Side-chain swaps in a minibinder against an Algoriphagus DUF4221 protein

The target is a DUF4221 domain-containing protein from Algoriphagus.

Target sequence: MTRYLYLLLVIAFISCSSEKESETEKTAAFDFTYTIDTVMVDAGEHFFFLNWGLSLSDVSKDRKYLYNLNPQDLLLEVVDLDNLKFKEAIKLEKEGPNGVGGGYISSMQVLDNGNIMLYDFNMIFEITPKGELVEKFDFDAKNLNGYDLGEMNRLSHRGLFTGDGKTYAAPISGNSYPVSSKGLGILDKETKELQFVPLDMFADLDKFQIALEMEGGGTMSTGESFFSQFEENQLYVSNSAFNEVYVYDIELDSLSHHTFNSQLTENARILNFPTNVTTREALFDASGEKNKQIQFGPFISDPAKSLYWRFSSEGKDNSDDTFSNDYYLTFFDREFNMLKEQKIENFRGIPETFIKDGMLYTFLNIDDELAFIRLKPILEE

Starting binder sequence: MHADFDLDLEEPYKVNQKEYYVKTGDNIYKVKLVRVGPNEVFIRITRVENPEDTYDFTIHLPPR

All structures here are predicted, and every verdict on binding is computed from their interfaces rather than measured.

1. What happens with Y29F+K32Q+I59L, two swaps in the binder's second strand and one in its fourth? Prediction: computed binding goes down, so the starting design remains the parent, the best so far. Y29 rests against target F284, whereas F29 finds no steady partner. Q32 keeps the hydrogen bond to the backbone of target N51, and L59 still meets target M220. Elsewhere, binder R47 loses its bond to the backbone of target D321. These losses may explain the drop, but no swap can be singled out.

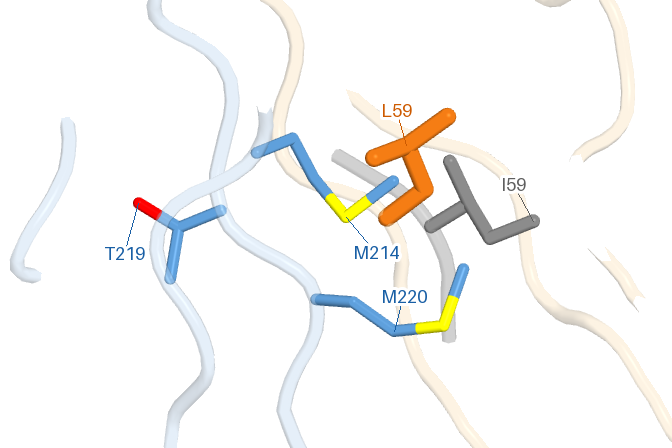
I59L beside target M214, T219 and M220, with the old side chain gray, the new one orange and target residues blue. Dashes in these pictures mark polar contacts in a single prediction; some don't hold up in repeat predictions, and the text doesn't count them.

2. How does N50V+Y55F, in a loop and the fourth strand, compare with the parent? Prediction: it scores far below the parent and is dropped. N50 lies against target T322 and F323 and hydrogen bonds to the F323 backbone; valine, with no polar side-chain atoms, only grazes F323. Nearby, binder E52 loses its bonds to target N325, and binder R47 its bond to target D321. F55 trades target F284 for N291. Disruption of the loop's polar network is a plausible cause, though N50V is not tested alone.

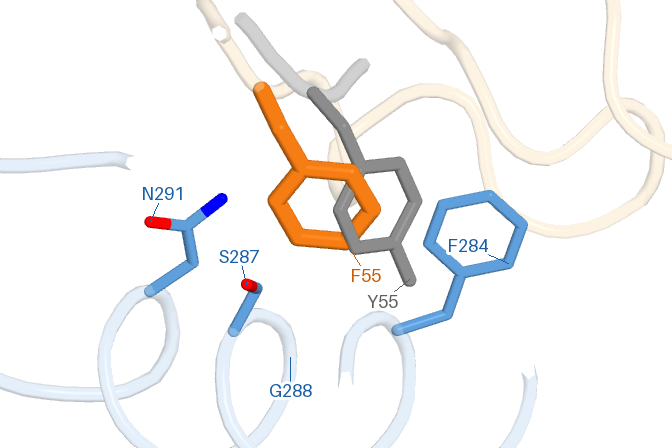
Y55F with target F284, S287, G288 and N291.

3. What follows from A3F+V36I+H60R, in the N-terminal loop and the second and fourth strands? Prediction: the variant is a poorer predicted binder, and the parent stays. Two light contacts become fuller, F3 on target F284 and I36 on target W52 and Y104. R60 retains the contact with target Y177 and the backbone pairing with target T219, but lacks histidine's hydrogen bond to target S221. Binder N50 and E52 also lose target T322 and Y327, respectively. The added hydrophobic contact apparently fails to offset the other changes.

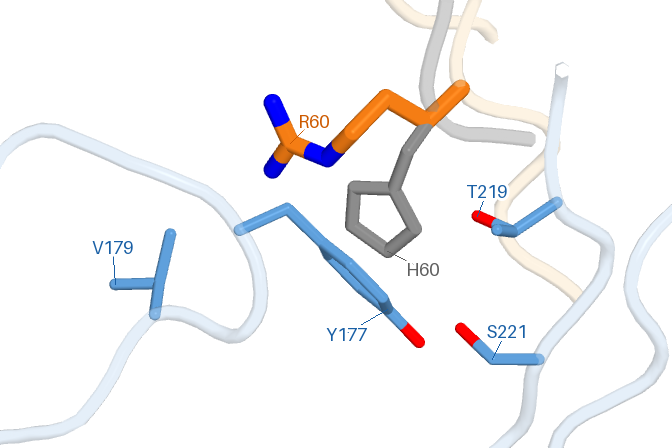
H60R among target Y177, V179, T219 and S221.

4. What does M1V+V34R do, at the N-terminus and in the second strand? Prediction: computed binding goes up, and this variant becomes the parent. V34 hardly reaches target W52, while R34 lies against it and hydrogen bonds to target S55. Arginine suits such a spot, offering a long stem to the aromatic ring and a polar tip to the hydroxyl. Binder Q17 and K32 also engage W52, and binder R35 no longer sits close to the like charge of target R158. Position 1 makes only faint contact either way, so V34R is the likelier contributor, although it is not isolated.

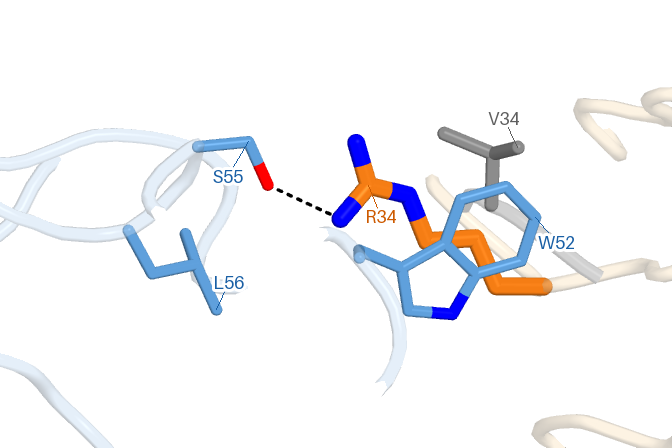
V34R with target W52, S55 and L56, the old binder laid onto the new pose.

5. How does the design fare with F5W+R34F+I45N, in the N-terminal loop and the second and third strands? Prediction: it scores about level with the parent, which is kept. F34 stays on target W52 but cannot hydrogen bond to target S55. W5 exchanges a backbone bond to target R280 for packing against target M220 and R280. N45 meets target F284 as isoleucine does, and binder T24 gains contacts on the same side of the target. Gains and losses may cancel.

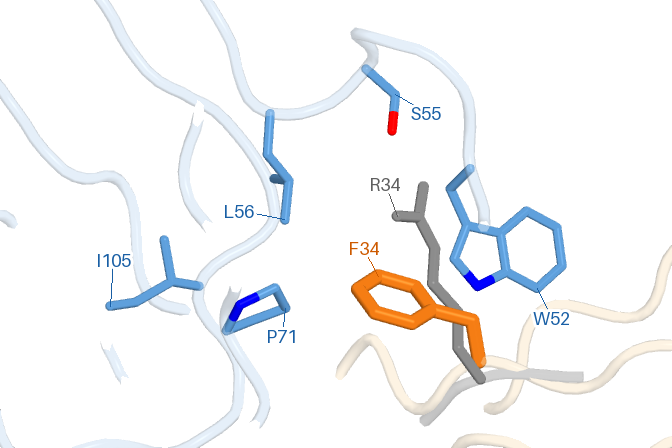
R34F with target W52, S55, L56, P71 and I105.

6. What is the effect of P62S, in the C-terminal loop? Prediction: computed binding is essentially unchanged, and the swap is not carried forward. Proline lies over target G217 and G218. Serine keeps the G217 contact and hydrogen bonds to the G218 backbone. Glycines leave their backbone accessible, which may be why either a compact ring or a small polar group serves.

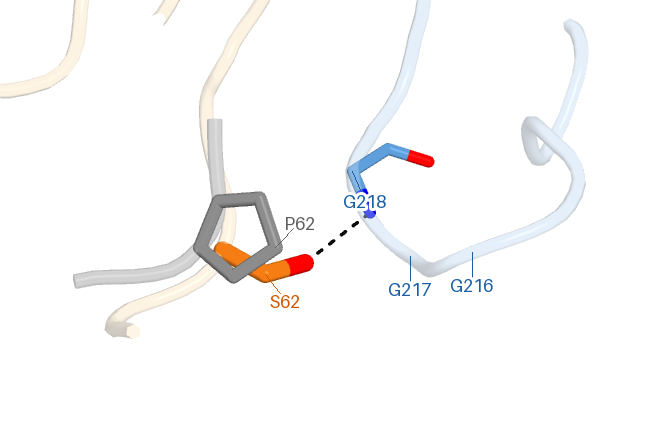
P62S alongside target G216, G217 and G218.

7. Where does R47K+F57H, in the third and fourth strands, leave the design? Prediction: it is predicted to bind about as well as the parent, which stays. R47 makes a salt bridge and a backbone hydrogen bond with target D321; lysine, despite its matching charge, holds neither. H57 occupies phenylalanine's site among target M220, S221, T222, L283 and F284, and adds a hydrogen bond to target S287. Either the D321 link matters little or new contacts compensate.

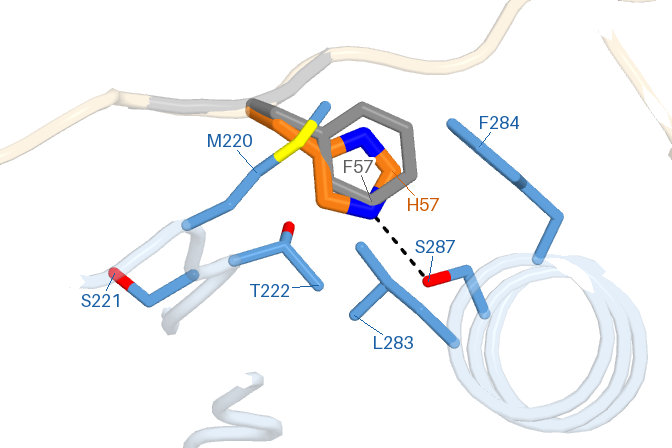
F57H amid target M220, S221, T222, L283, F284 and S287.

8. What comes of V1I+R34M, at the N-terminus and in the second strand? Prediction: the pair is predicted to destabilize the complex and is set aside. I1 reaches target R280 and F284, making more contact than valine. M34, however, gives up arginine's packing on target W52 and its bond to target S55, and instead bonds to W52 through its own backbone. Binder K32 also comes off W52. Thinner packing around this tryptophan may be the cost, which would fit round 5, where F34 still covers it.

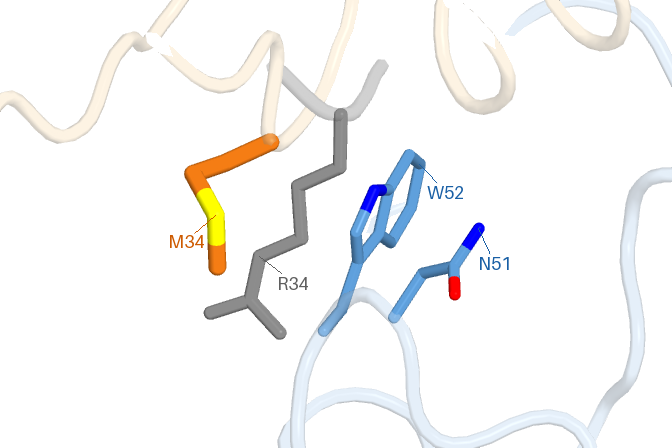
R34M with target N51 and W52, the old binder superimposed on the new pose.

9. How does P38A, in the loop between the second and third strands, turn out? Prediction: computed binding holds steady, and the parent keeps its proline. P38 touches both Y104 and F121 of the target, while the smaller alanine reaches only F121. This residue's contact with Y104 therefore seems dispensable.

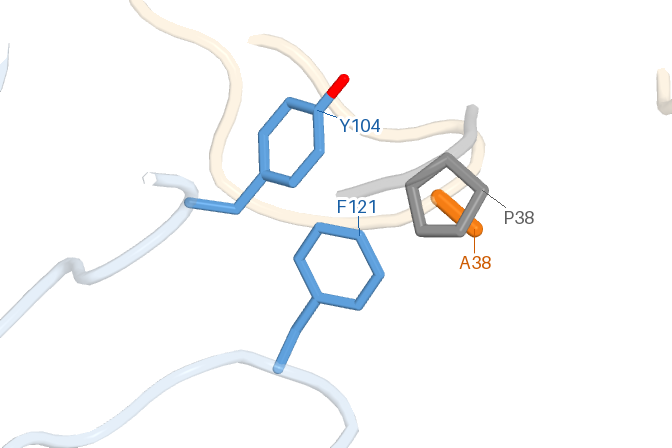
P38A next to target Y104 and F121.

10. What happens when the fourth strand takes Y55F+F57Y? Prediction: the variant scores about the same as the parent and is not adopted. F55 remains on target S287 and G288 but leaves target F284. Y57 keeps all of phenylalanine's contacts and adds a hydrogen bond to S287. Since Y55F is tolerated here, suspicion for round 2 falls more heavily on N50V, though F57Y could be masking a cost.

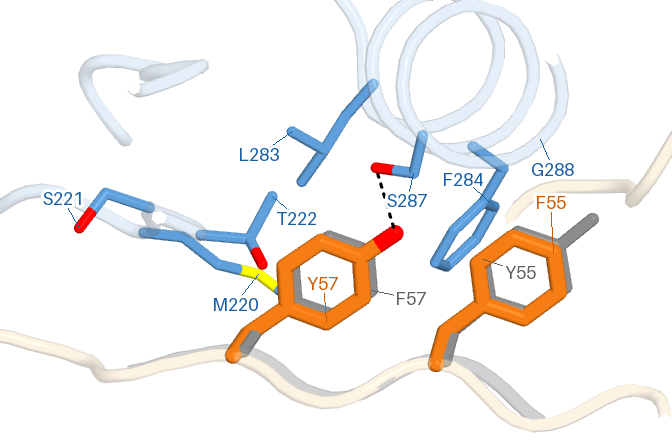
Y55F+F57Y with target M220, S221, T222, L283, F284, S287 and G288.

11. What does D53I do in the loop before the fourth strand? Prediction: it is neither a better nor a poorer predicted binder, so the parent stands. Aspartate and isoleucine both lean on target F323. A hydrophobic side chain might be expected to suit that ring, but binder N50 loses its packing on target T322 and F323, and binder R47 its bond to the backbone of target D321, perhaps offsetting any benefit.

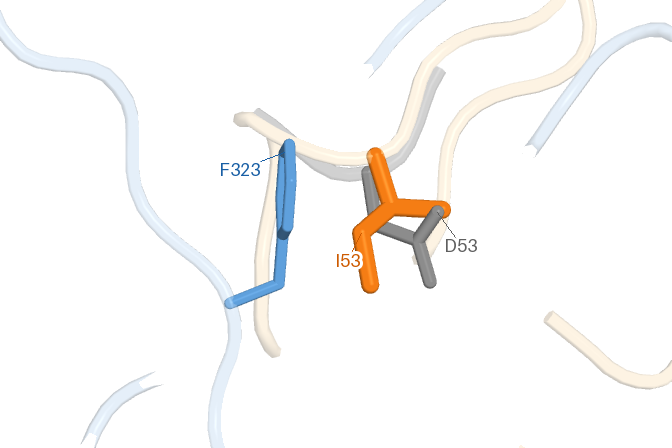
D53I beside target F323.

12. How does the complex respond to P12L, in the binder's helix? Prediction: the swap is predicted to stabilize the complex, giving a new parent. P12 has no steady target contact, and L12 merely brushes target M214, while binder L9 loses its own contact there. The contacts do not explain the gain. Leucine generally suits a helix better than proline, so the effect may come through the binder's own shape.

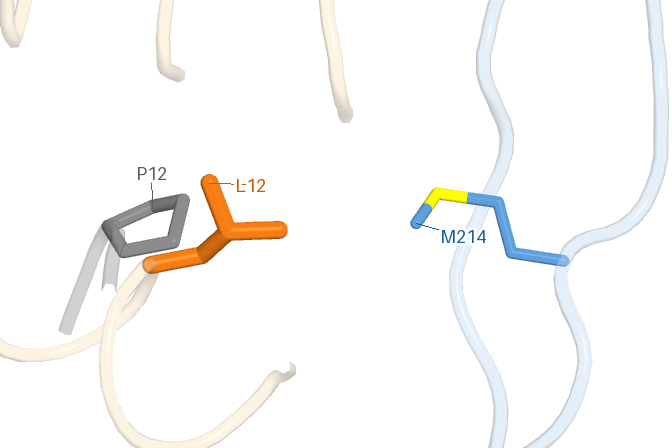
P12L near target M214.

13. What results from F57L+P62N, in the fourth strand and the C-terminal loop? Prediction: the variant is predicted to bind far worse, and the parent is retained. L57 keeps only target T222 and F284, losing target M220, S221, L283 and S287. N62 leaves target G217 and G218 for hydrogen bonds to the backbones of target Y177 and T219, and the binder's pose shifts. Histidine and tyrosine are tolerated at 57, which suggests that the site needs a flat ring, but P62N may share the blame.

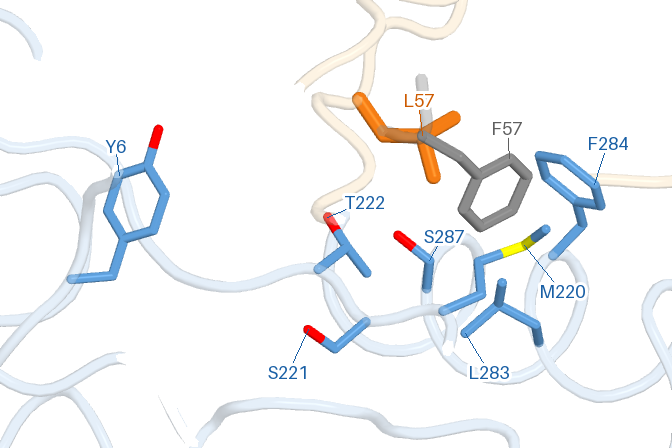
F57L with target residues including M220, S221, T222, L283, F284 and S287.

14. How does H2K+Y55Q+T58Y, in the N-terminal loop and the fourth strand, compare? Prediction: it scores above the parent and replaces it. Q55 gives up tyrosine's contact with target G288, stays against target F284 and S287, and adds a hydrogen bond to the F284 backbone, a natural role for an amide. Y58 pairs with target S221 through its backbone, just as threonine does. H2 rests on target E281, whereas K2 only skims F284. The new bond may help, but the three swaps cannot be separated.

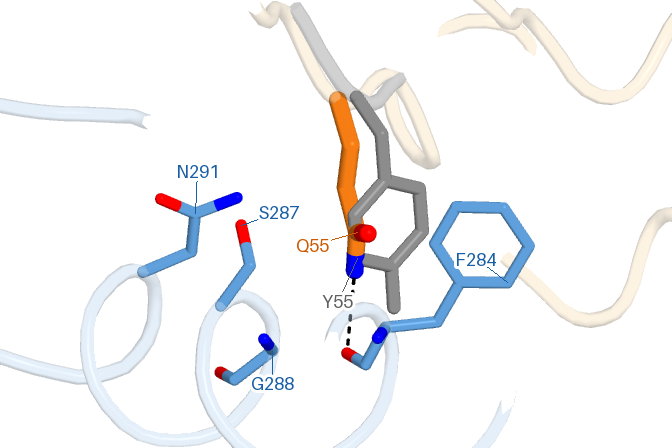
Y55Q with target F284, S287, G288 and N291.

The best design overall comes from round 14 and carries M1V+H2K+P12L+V34R+Y55Q+T58Y. It is predicted to bind far better than the starting design, and its interface is modelled with confidence.

Final binder sequence: VKADFDLDLEELYKVNQKEYYVKTGDNIYKVKLRRVGPNEVFIRITRVENPEDTQDFYIHLPPR

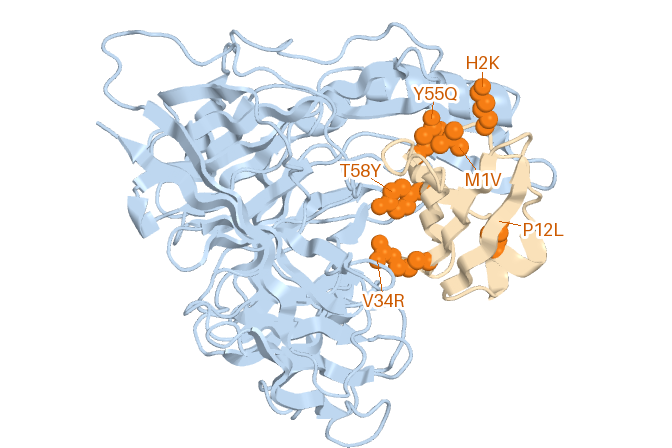
The whole final complex, with the target pale blue, the binder pale orange and side chains that differ from the start as orange spheres.

Against this target, the predictions favor a binder whose fourth strand uses the backbone of positions 56, 58 and 60 to hydrogen bond with target T222, S221 and T219. From that strand, a flat ring at 57, whether phenylalanine, tyrosine or histidine, spans the site between target M220 and the helix bearing L283, F284 and S287. The best design adds glutamine at 55 against that helix, and has leucine in place of proline at 12.

They also favor a side chain at binder position 34 that covers target W52, with arginine reaching target S55 as well, and a polar loop in which binder N50 and E52 bond to target F323, N325 and Y327. There is room for alanine at binder position 38, lysine at 47, isoleucine at 53 and serine at 62. The combinations most worth avoiding put valine at 50, or leucine at 57 with asparagine at 62; methionine at 34 and arginine at 60 also appear in poorer predicted binders. Each of these warnings rests on swaps made together.